Mutating a nanobody against a D-Ala-D-Ala carboxypeptidase family metallohydrolase

The target is a D-Ala-D-Ala carboxypeptidase family metallohydrolase from Pseudomonadota, possibly a single domain of that protein.

Target sequence: MSERISPHFRRGEFACSCGCGFDTVDHGTLEILEATREHFGVPVTVTSGCRCPEYNARIGGAAHSQHKVSRAADIQVKGVDPDEVHDWIDANFPFVSLGRYDTFTHVDTRSDGPARWDG

Starting nanobody, numbered sequentially and not by an antibody scheme: QVQLQESGGGLVQAGGSLRLSCAASGTIYSDDAMGWYRQAPGKEREFVATIKSDGTTKYADSVKGRFTISRDNAKNTVYLQMNSLKPEDTAVYYCAVAEYRGGFRLYWGQGTQVTVSS

Backbone model:
Amino acid sequence: MSERISPHFRRGEFACSCGCGFDTVDHGTLEILEATREHFGVPVTVTSGCRCPEYNARIGGAAHSQHKVSRAADIQVKGVDPDEVHDWIDANFPFVSLGRYDTFTHVDTRSDGPARWDG
Amino acid sequence: QVQLQESGGGLVQAGGSLRLSCAASGTIYSDDAMGWYRQAPGKEREFVATIKSDGTTKYADSVKGRFTISRDNAKNTVYLQMNSLKPEDTAVYYCAVAEYRGGFRLYWGQGTQVTVSS
Repeated sequence: MSERISPHFRRGEFACSCGCGFDTVDHGTLEILEATREHFGVPVTVTSGCRCPEYNARIGGAAHSQHKVSRAADIQVKGVDPDEVHDWIDANFPFVSLGRYDTFTHVDTRSDGPARWDG
Repeated sequence: QVQLQESGGGLVQAGGSLRLSCAASGTIYSDDAMGWYRQAPGKEREFVATIKSDGTTKYADSVKGRFTISRDNAKNTVYLQMNSLKPEDTAVYYCAVAEYRGGFRLYWGQGTQVTVSS
């Protein structure tokens, strides 16, 4: 059982899927996820957090992916359409970068943002 | 560390105007954004406007055309000119800075009350 790092999230939820142990998350990214959890009032699943360089390359991730530097999370909110999650974060935290995907919402705190794209 | 001090709030009649100011102390980088949020009693805090040092702005739909954000980069001060005020604009207005370098952080001011009477 991993360390709780905020009211609704544990460190292990952000761990690289390859099992290498890379499991850090930018404080600001975590803060956005907590705001999202509090707003919708239902569980938020981190479907992708950290990706080490090797794992990121293996799954075809972008060379400059913010998952490689602990600034990104892909999330699903239980019972809530990904577009609704995206639109709420866009309206409330326009400072952050968002990717609109069919089954999840990508959020990251890249310093050269804010960026918006469709997956 | 960034500390923020708002001023300019007060009581104003509907249709009137107010100008809010927020001075930041500490280091503000060129890619940081400054902005405003507001919170009415019993409601969630909501975004109002943001501006980057290059002048790029974004506004909440509810304030577009009525509010104007500006900044003085030399003084690290952000302003919110609020025109055509409505009772629905009544809220505590919070200054915010989004710092990106060294990890993303949001800094918040203490807030200033704006009350719009009908």

All structures and effects described here come from computation, and none has been measured by experiment.

1. Q: Is R105E a neutral change as far as predicted binding goes?

A: No, it is predicted to be detrimental. The binder's R105 lies in CDR3 and has no lasting contact with the target. With glutamate there, the modelled complex no longer settles into a reliable arrangement. Reversing the charge may disturb the loop or its electrostatic surroundings, but the contacts do not reveal a cause. The starting design remains the running best.

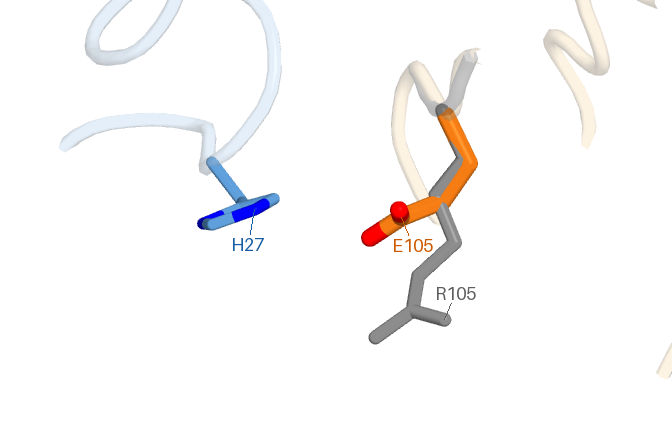
R105E near the target's H27, with the old side chain in gray, the new one in orange and target residues in blue. The close-ups each come from a single predicted structure, whose polar contacts are dashed; a bond that most other predictions lack is treated as absent in the text.

2. Q: How does L106F rate as a modification to the nanobody's binding?

A: Neutral, most likely, since predicted binding is about the same. The binder's L106, in CDR3, rests against the target's F95. Phenylalanine keeps that contact and also reaches the target's I32 and F93. This nonpolar patch seems to accept either hydrophobic side chain, and touching more of it brings no evident gain. The mutation is not carried forward.

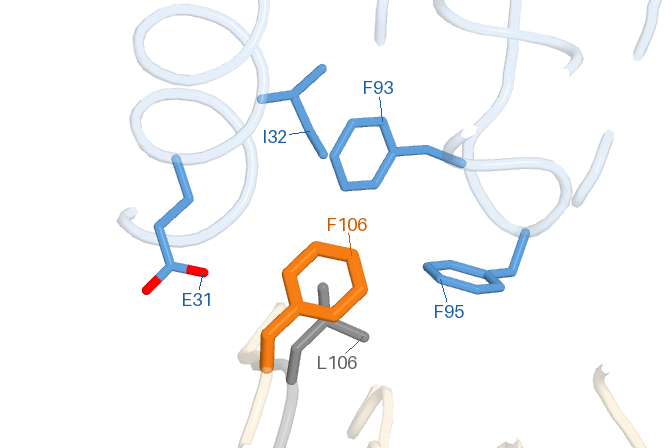
L106F with the target's E31, I32, F93 and F95.

3. Q: Does Y100F sacrifice binding strength?

A: No, predicted strength improves greatly. The binder's Y100, in CDR3, lies against the target's F95 and S111 and hydrogen bonds to the backbone of F95, while its own backbone bonds to the target's R71. Phenylalanine gives up the bond to F95 but keeps the rest, and the binder's F104 gains contact with the target's I32.

A partly buried hydroxyl has to shed water, and a hydrogen bond does not always repay that cost. Removing it may also let the loop sit more snugly. The Y100F variant becomes the running best.

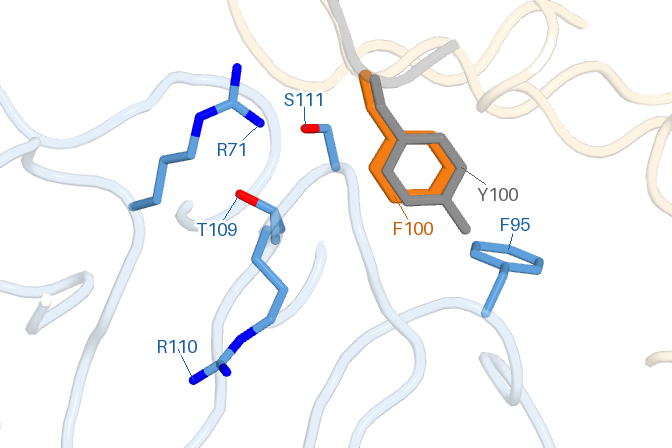
Y100F with the target's R71, F95, T109, R110 and S111.

4. Q: Is binding lost with T50R?

A: Yes, predicted binding declines sharply. In the running best, the binder's T50 in CDR2 only grazes the target's P94 and F95. The arginine variant yields no dependable model of the complex, so its contacts cannot be read. A long, charged side chain is plausibly hard to accommodate beside these nonpolar rings. T50 stays.

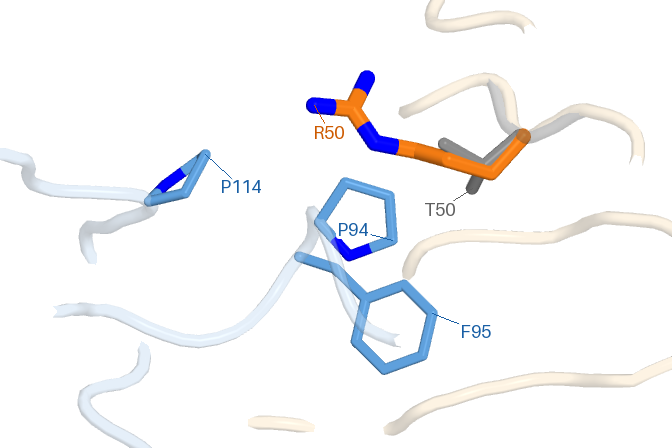
T50R, with the variant laid onto the earlier design's pose, beside the target's P94, F95 and P114.

5. Q: Does F104W strengthen or weaken the complex with the target?

A: It is predicted to weaken it greatly. The binder's F104, in CDR3, nestles among the target's G28, I32, F95, V96 and T109. Its backbone also hydrogen bonds to the target's D26 and to the backbone of G28. With tryptophan, no trustworthy placement of the nanobody emerges. The likely reason is that the larger double ring does not fit a space that phenylalanine already fills. F104 is kept.

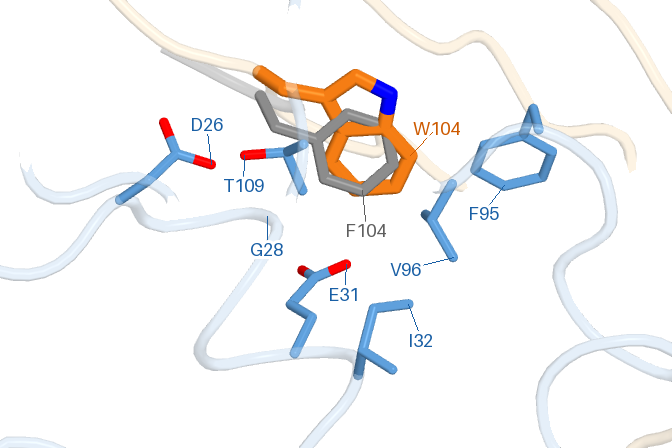
F104W with the target's D26, G28, E31, I32, F95, V96 and T109.

6. Q: Could you let me know whether F104A is likely to hurt the interaction with the target?

A: Yes, it is predicted to hurt it badly. Alanine keeps the backbone bond to the target's G28 and still touches T109. It loses the bond to D26 and the ring's packing against G28, I32, F95 and V96. The binder's framework residue Y37 also stops touching the target's F95. A methyl group presumably leaves most of the hydrophobic pocket empty, and the remaining backbone bond cannot compensate. The running best is unchanged.

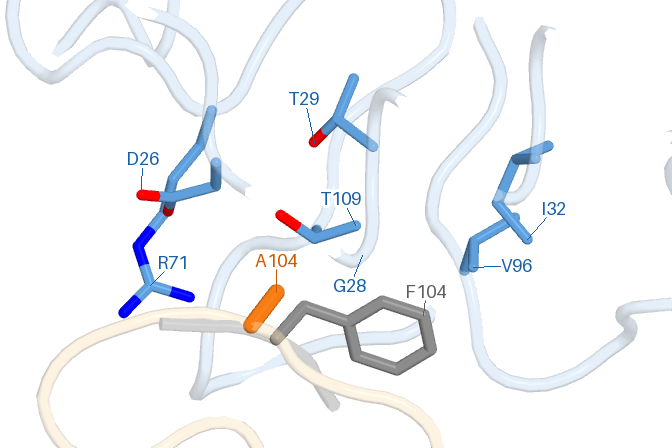
F104A with the target's D26, G28, T29, I32, R71, V96 and T109.

7. Q: Is F104V a neutral change as far as predicted binding goes?

A: No, it is predicted to be highly detrimental. Valine touches the target's F95 and T109 and forms a new backbone-to-backbone bond with T109, but the bonds to D26 and G28 and the packing on G28, I32 and V96 disappear.

Elsewhere, the binder's Y37 leaves the target's F95, its K52 loses a bond to the backbone of the target's G113, and its F100 loses the backbone bond to the target's R71. This suggests that a short, branched side chain seats the loop differently, and that being hydrophobic is not enough here. The variant is set aside.

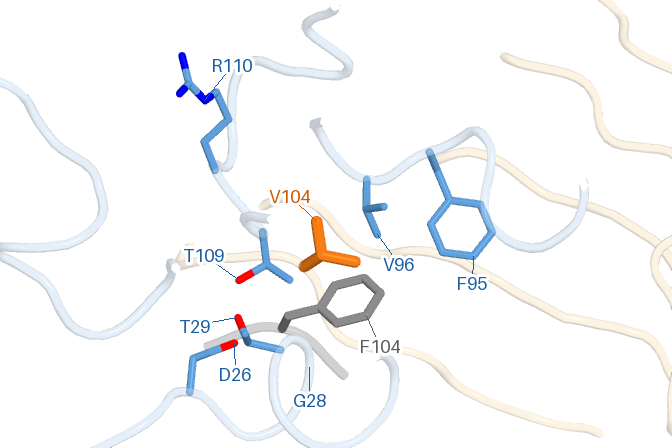
F104V with the target's D26, G28, T29, F95, V96, T109 and R110.

8. Q: How does A33Y rate as a modification to the nanobody's binding?

A: Beneficial, going by the prediction. In the running best, the binder's A33 in CDR1 makes no consistent contact with the target. Tyrosine reaches the target's F95, and the binder's F100 gains contact with the target's T109. In exchange, the binder's Y37 no longer touches F95, and its K52 loses the bond to the target's G113 backbone. An aromatic ring covering more of F95 apparently outweighs those losses. A33Y/Y100F becomes the running best.

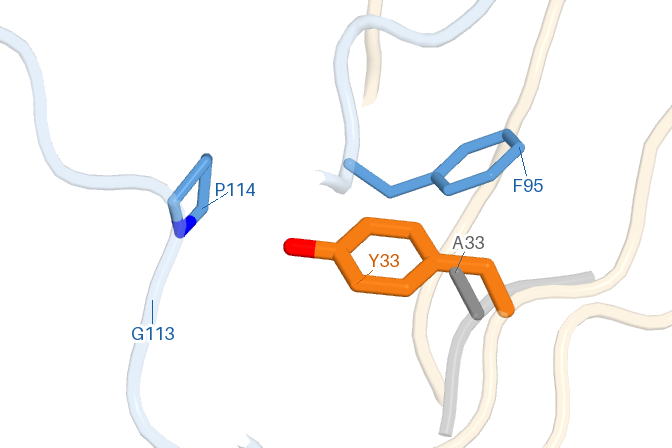
A33Y with the target's F95, G113 and P114.

9. Q: Does F104Y sacrifice binding strength?

A: Yes, a great deal of predicted strength is sacrificed. Tyrosine still lies against the target's G28, F95, V96 and T109, but it loses contact with I32 and the backbone bonds to D26 and G28. The binder's F100 also parts from the target's T109, and its L106 from the target's F93 and F95. The only addition is a hydroxyl, which probably finds neither room nor a partner in the pocket and displaces the loop. F104 stays.

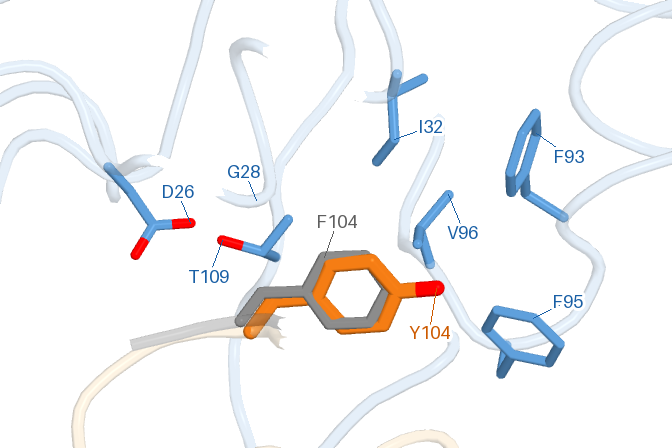
F104Y with the target's D26, G28, I32, F93, F95, V96 and T109.

10. Q: Is binding lost with T50L?

A: Yes, predicted binding declines. The binder's T50 now just brushes the target's F95. Leucine settles against the target's P94 instead, while the binder's F104 loses contact with the target's V96. Since leucine and arginine both fare worse than threonine, the trouble may be bulk at this position and not charge alone. The mutation is dropped.

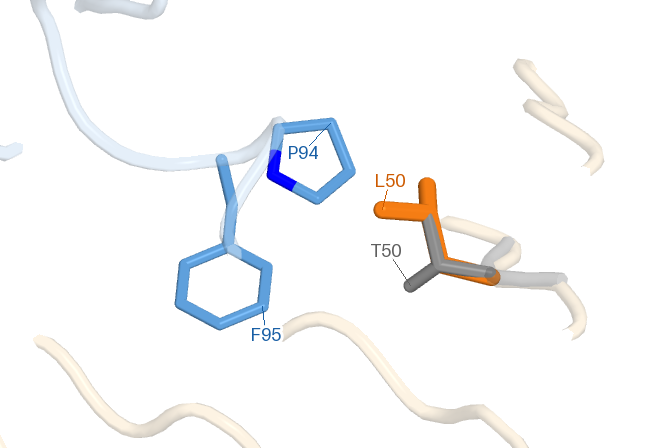
T50L with the target's P94 and F95.

11. Q: Does Y33M strengthen or weaken the complex with the target?

A: It is predicted to weaken it. Like tyrosine, methionine at this CDR1 position touches the target's F95. The binder's Y37 regains its contact with F95, but its F100 loses the target's T109, partly undoing the changes seen with A33Y. A broad, rigid ring probably complements this surface better than either a flexible chain or a small alanine. Y33 is retained.

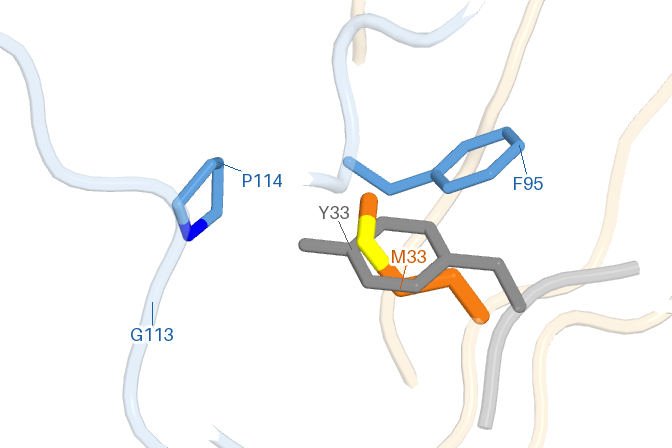
Y33M with the target's F95, G113 and P114.

12. Q: Could you let me know whether E99T is likely to hurt the interaction with the target?

A: No, it is predicted to help. Neither glutamate nor threonine at this CDR3 position makes a sustained contact with the target, so the contacts do not explain the gain. Removing a negative charge or adding a branched side chain could influence the loop next to the binder's F100, but that is conjecture. A33Y/E99T/Y100F becomes the running best.

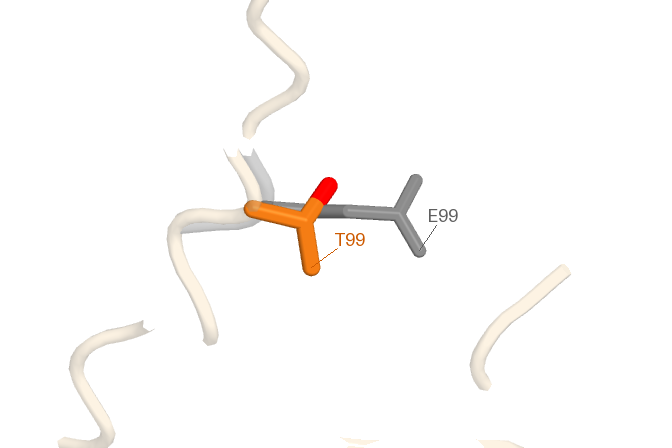
E99T, with no target residue close enough to be drawn.

13. Q: Is F100R a neutral change as far as predicted binding goes?

A: No, it is predicted to be very detrimental. In the running best, the binder's F100 lies against the target's F95, T109, R110 and S111, with its backbone bonded to R71. Arginine hydrogen bonds to the backbone of R110 and still touches S111, but gives up the other packing and the R71 bond.

The binder's K58 gains a salt bridge with the target's D90. Even so, the new polar contacts appear to be a poor trade for a well-seated nonpolar ring. F100 is kept.

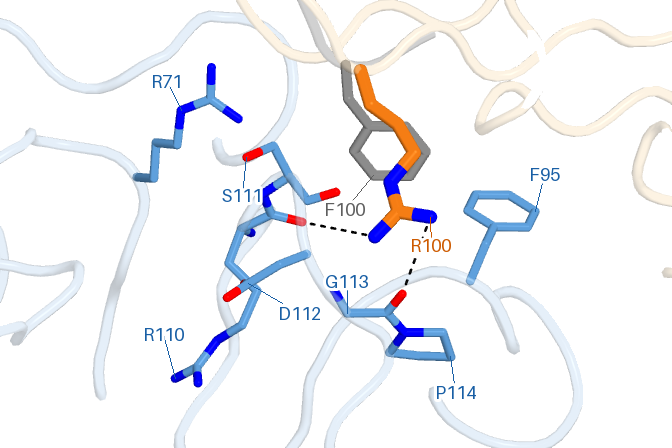
F100R with the target's R71, F95, R110, S111, D112, G113 and P114.

14. Q: How does F104N rate as a modification to the nanobody's binding?

A: Very harmful, according to the prediction. Asparagine hydrogen bonds to the target's D26 and R71 and rests against D26, abandoning the pocket formed by G28, I32, F95, V96 and T109. The backbone bond to G28 goes too, and the binder's L106 trades the target's F93 for its E31. Polar bonds at the rim seem unable to replace the burial of a phenyl ring. The running best stands.

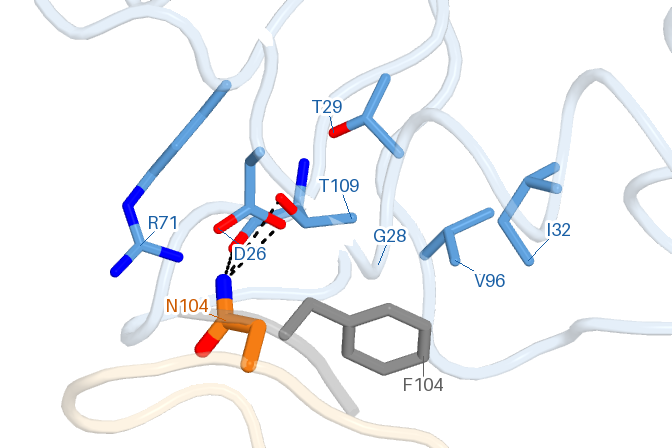
F104N with the target's D26, G28, T29, I32, R71, V96 and T109.

15. Q: Does L106Q sacrifice binding strength?

A: Yes, predicted strength falls steeply. The binder's L106 touches the target's F93 and F95, whereas glutamine keeps only F95. The binder's F100 also loses the target's T109 and R110. Given that phenylalanine is tolerated here in an earlier design, this aromatic patch probably cares more about a hydrophobic partner than about its exact shape. L106 stays.

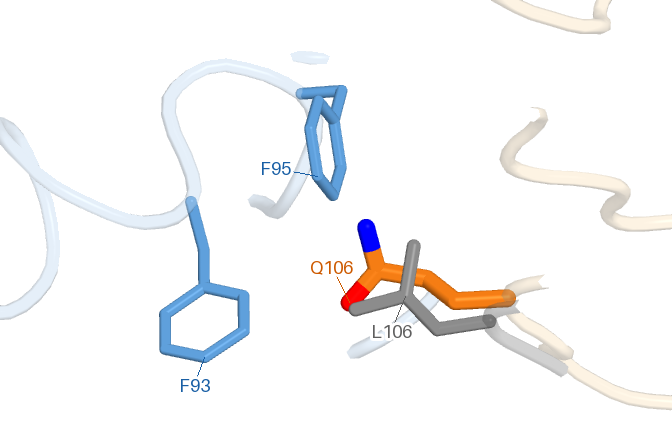
L106Q with the target's F93 and F95.

16. Q: Is binding lost with F100L?

A: Yes, predicted binding declines markedly. Leucine preserves the backbone bond to the target's R71 and the contact with S111, but no longer reaches F95, T109 or R110. Together with the tyrosine and arginine results, this suggests that the site favors a flat, wholly nonpolar ring. The mutation is not adopted.

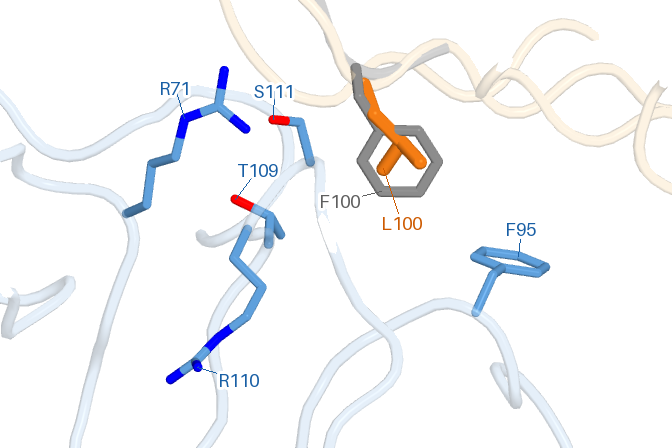
F100L with the target's R71, F95, T109, R110 and S111.

The best design overall is A33Y/E99T/Y100F. It has a confidently modelled interface and is predicted to bind far better than the starting nanobody.

Final sequence: QVQLQESGGGLVQAGGSLRLSCAASGTIYSDDYMGWYRQAPGKEREFVATIKSDGTTKYADSVKGRFTISRDNAKNTVYLQMNSLKPEDTAVYYCAVATFRGGFRLYWGQGTQVTVSS

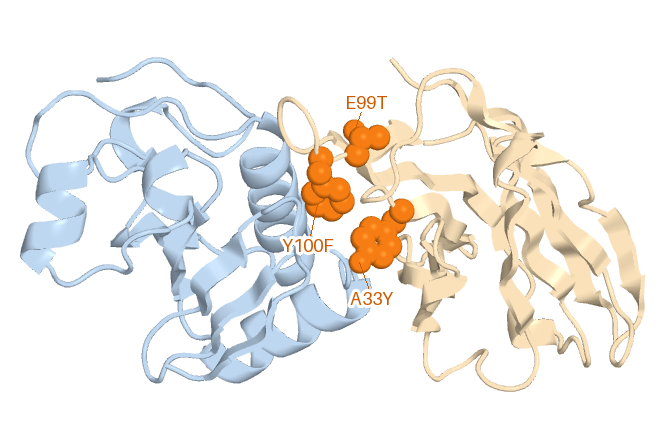
The whole final complex, with the target in pale blue, the binder in pale orange and the side chains that differ from the start as orange spheres.

What does this target want from a binder? The predictions favor hydrophobic cover around the target's F95, supplied by the binder's Y33, A98, F100, F104 and L106. Phenylalanine is preferred at both 100 and 104, where the backbone also hydrogen bonds to the target's R71 and to its D26 and G28, respectively. Tyrosine does best of the residues tried at 33, and either leucine or phenylalanine serves at 106. Around this core, the binder's Y37, E44, F47 and K58 meet the target's H39, N92 and P94, though no variant tests them.

The predictions also favor a modest side chain such as threonine at the binder's position 50, threonine over glutamate at 99, and arginine over glutamate at 105, the last two for reasons the contacts leave open. They argue against added bulk at 50, against polar side chains at 100, 104 and 106, even ones that make new hydrogen bonds, and against exchanging the phenyl ring at 100 or 104 for something of a different size or shape.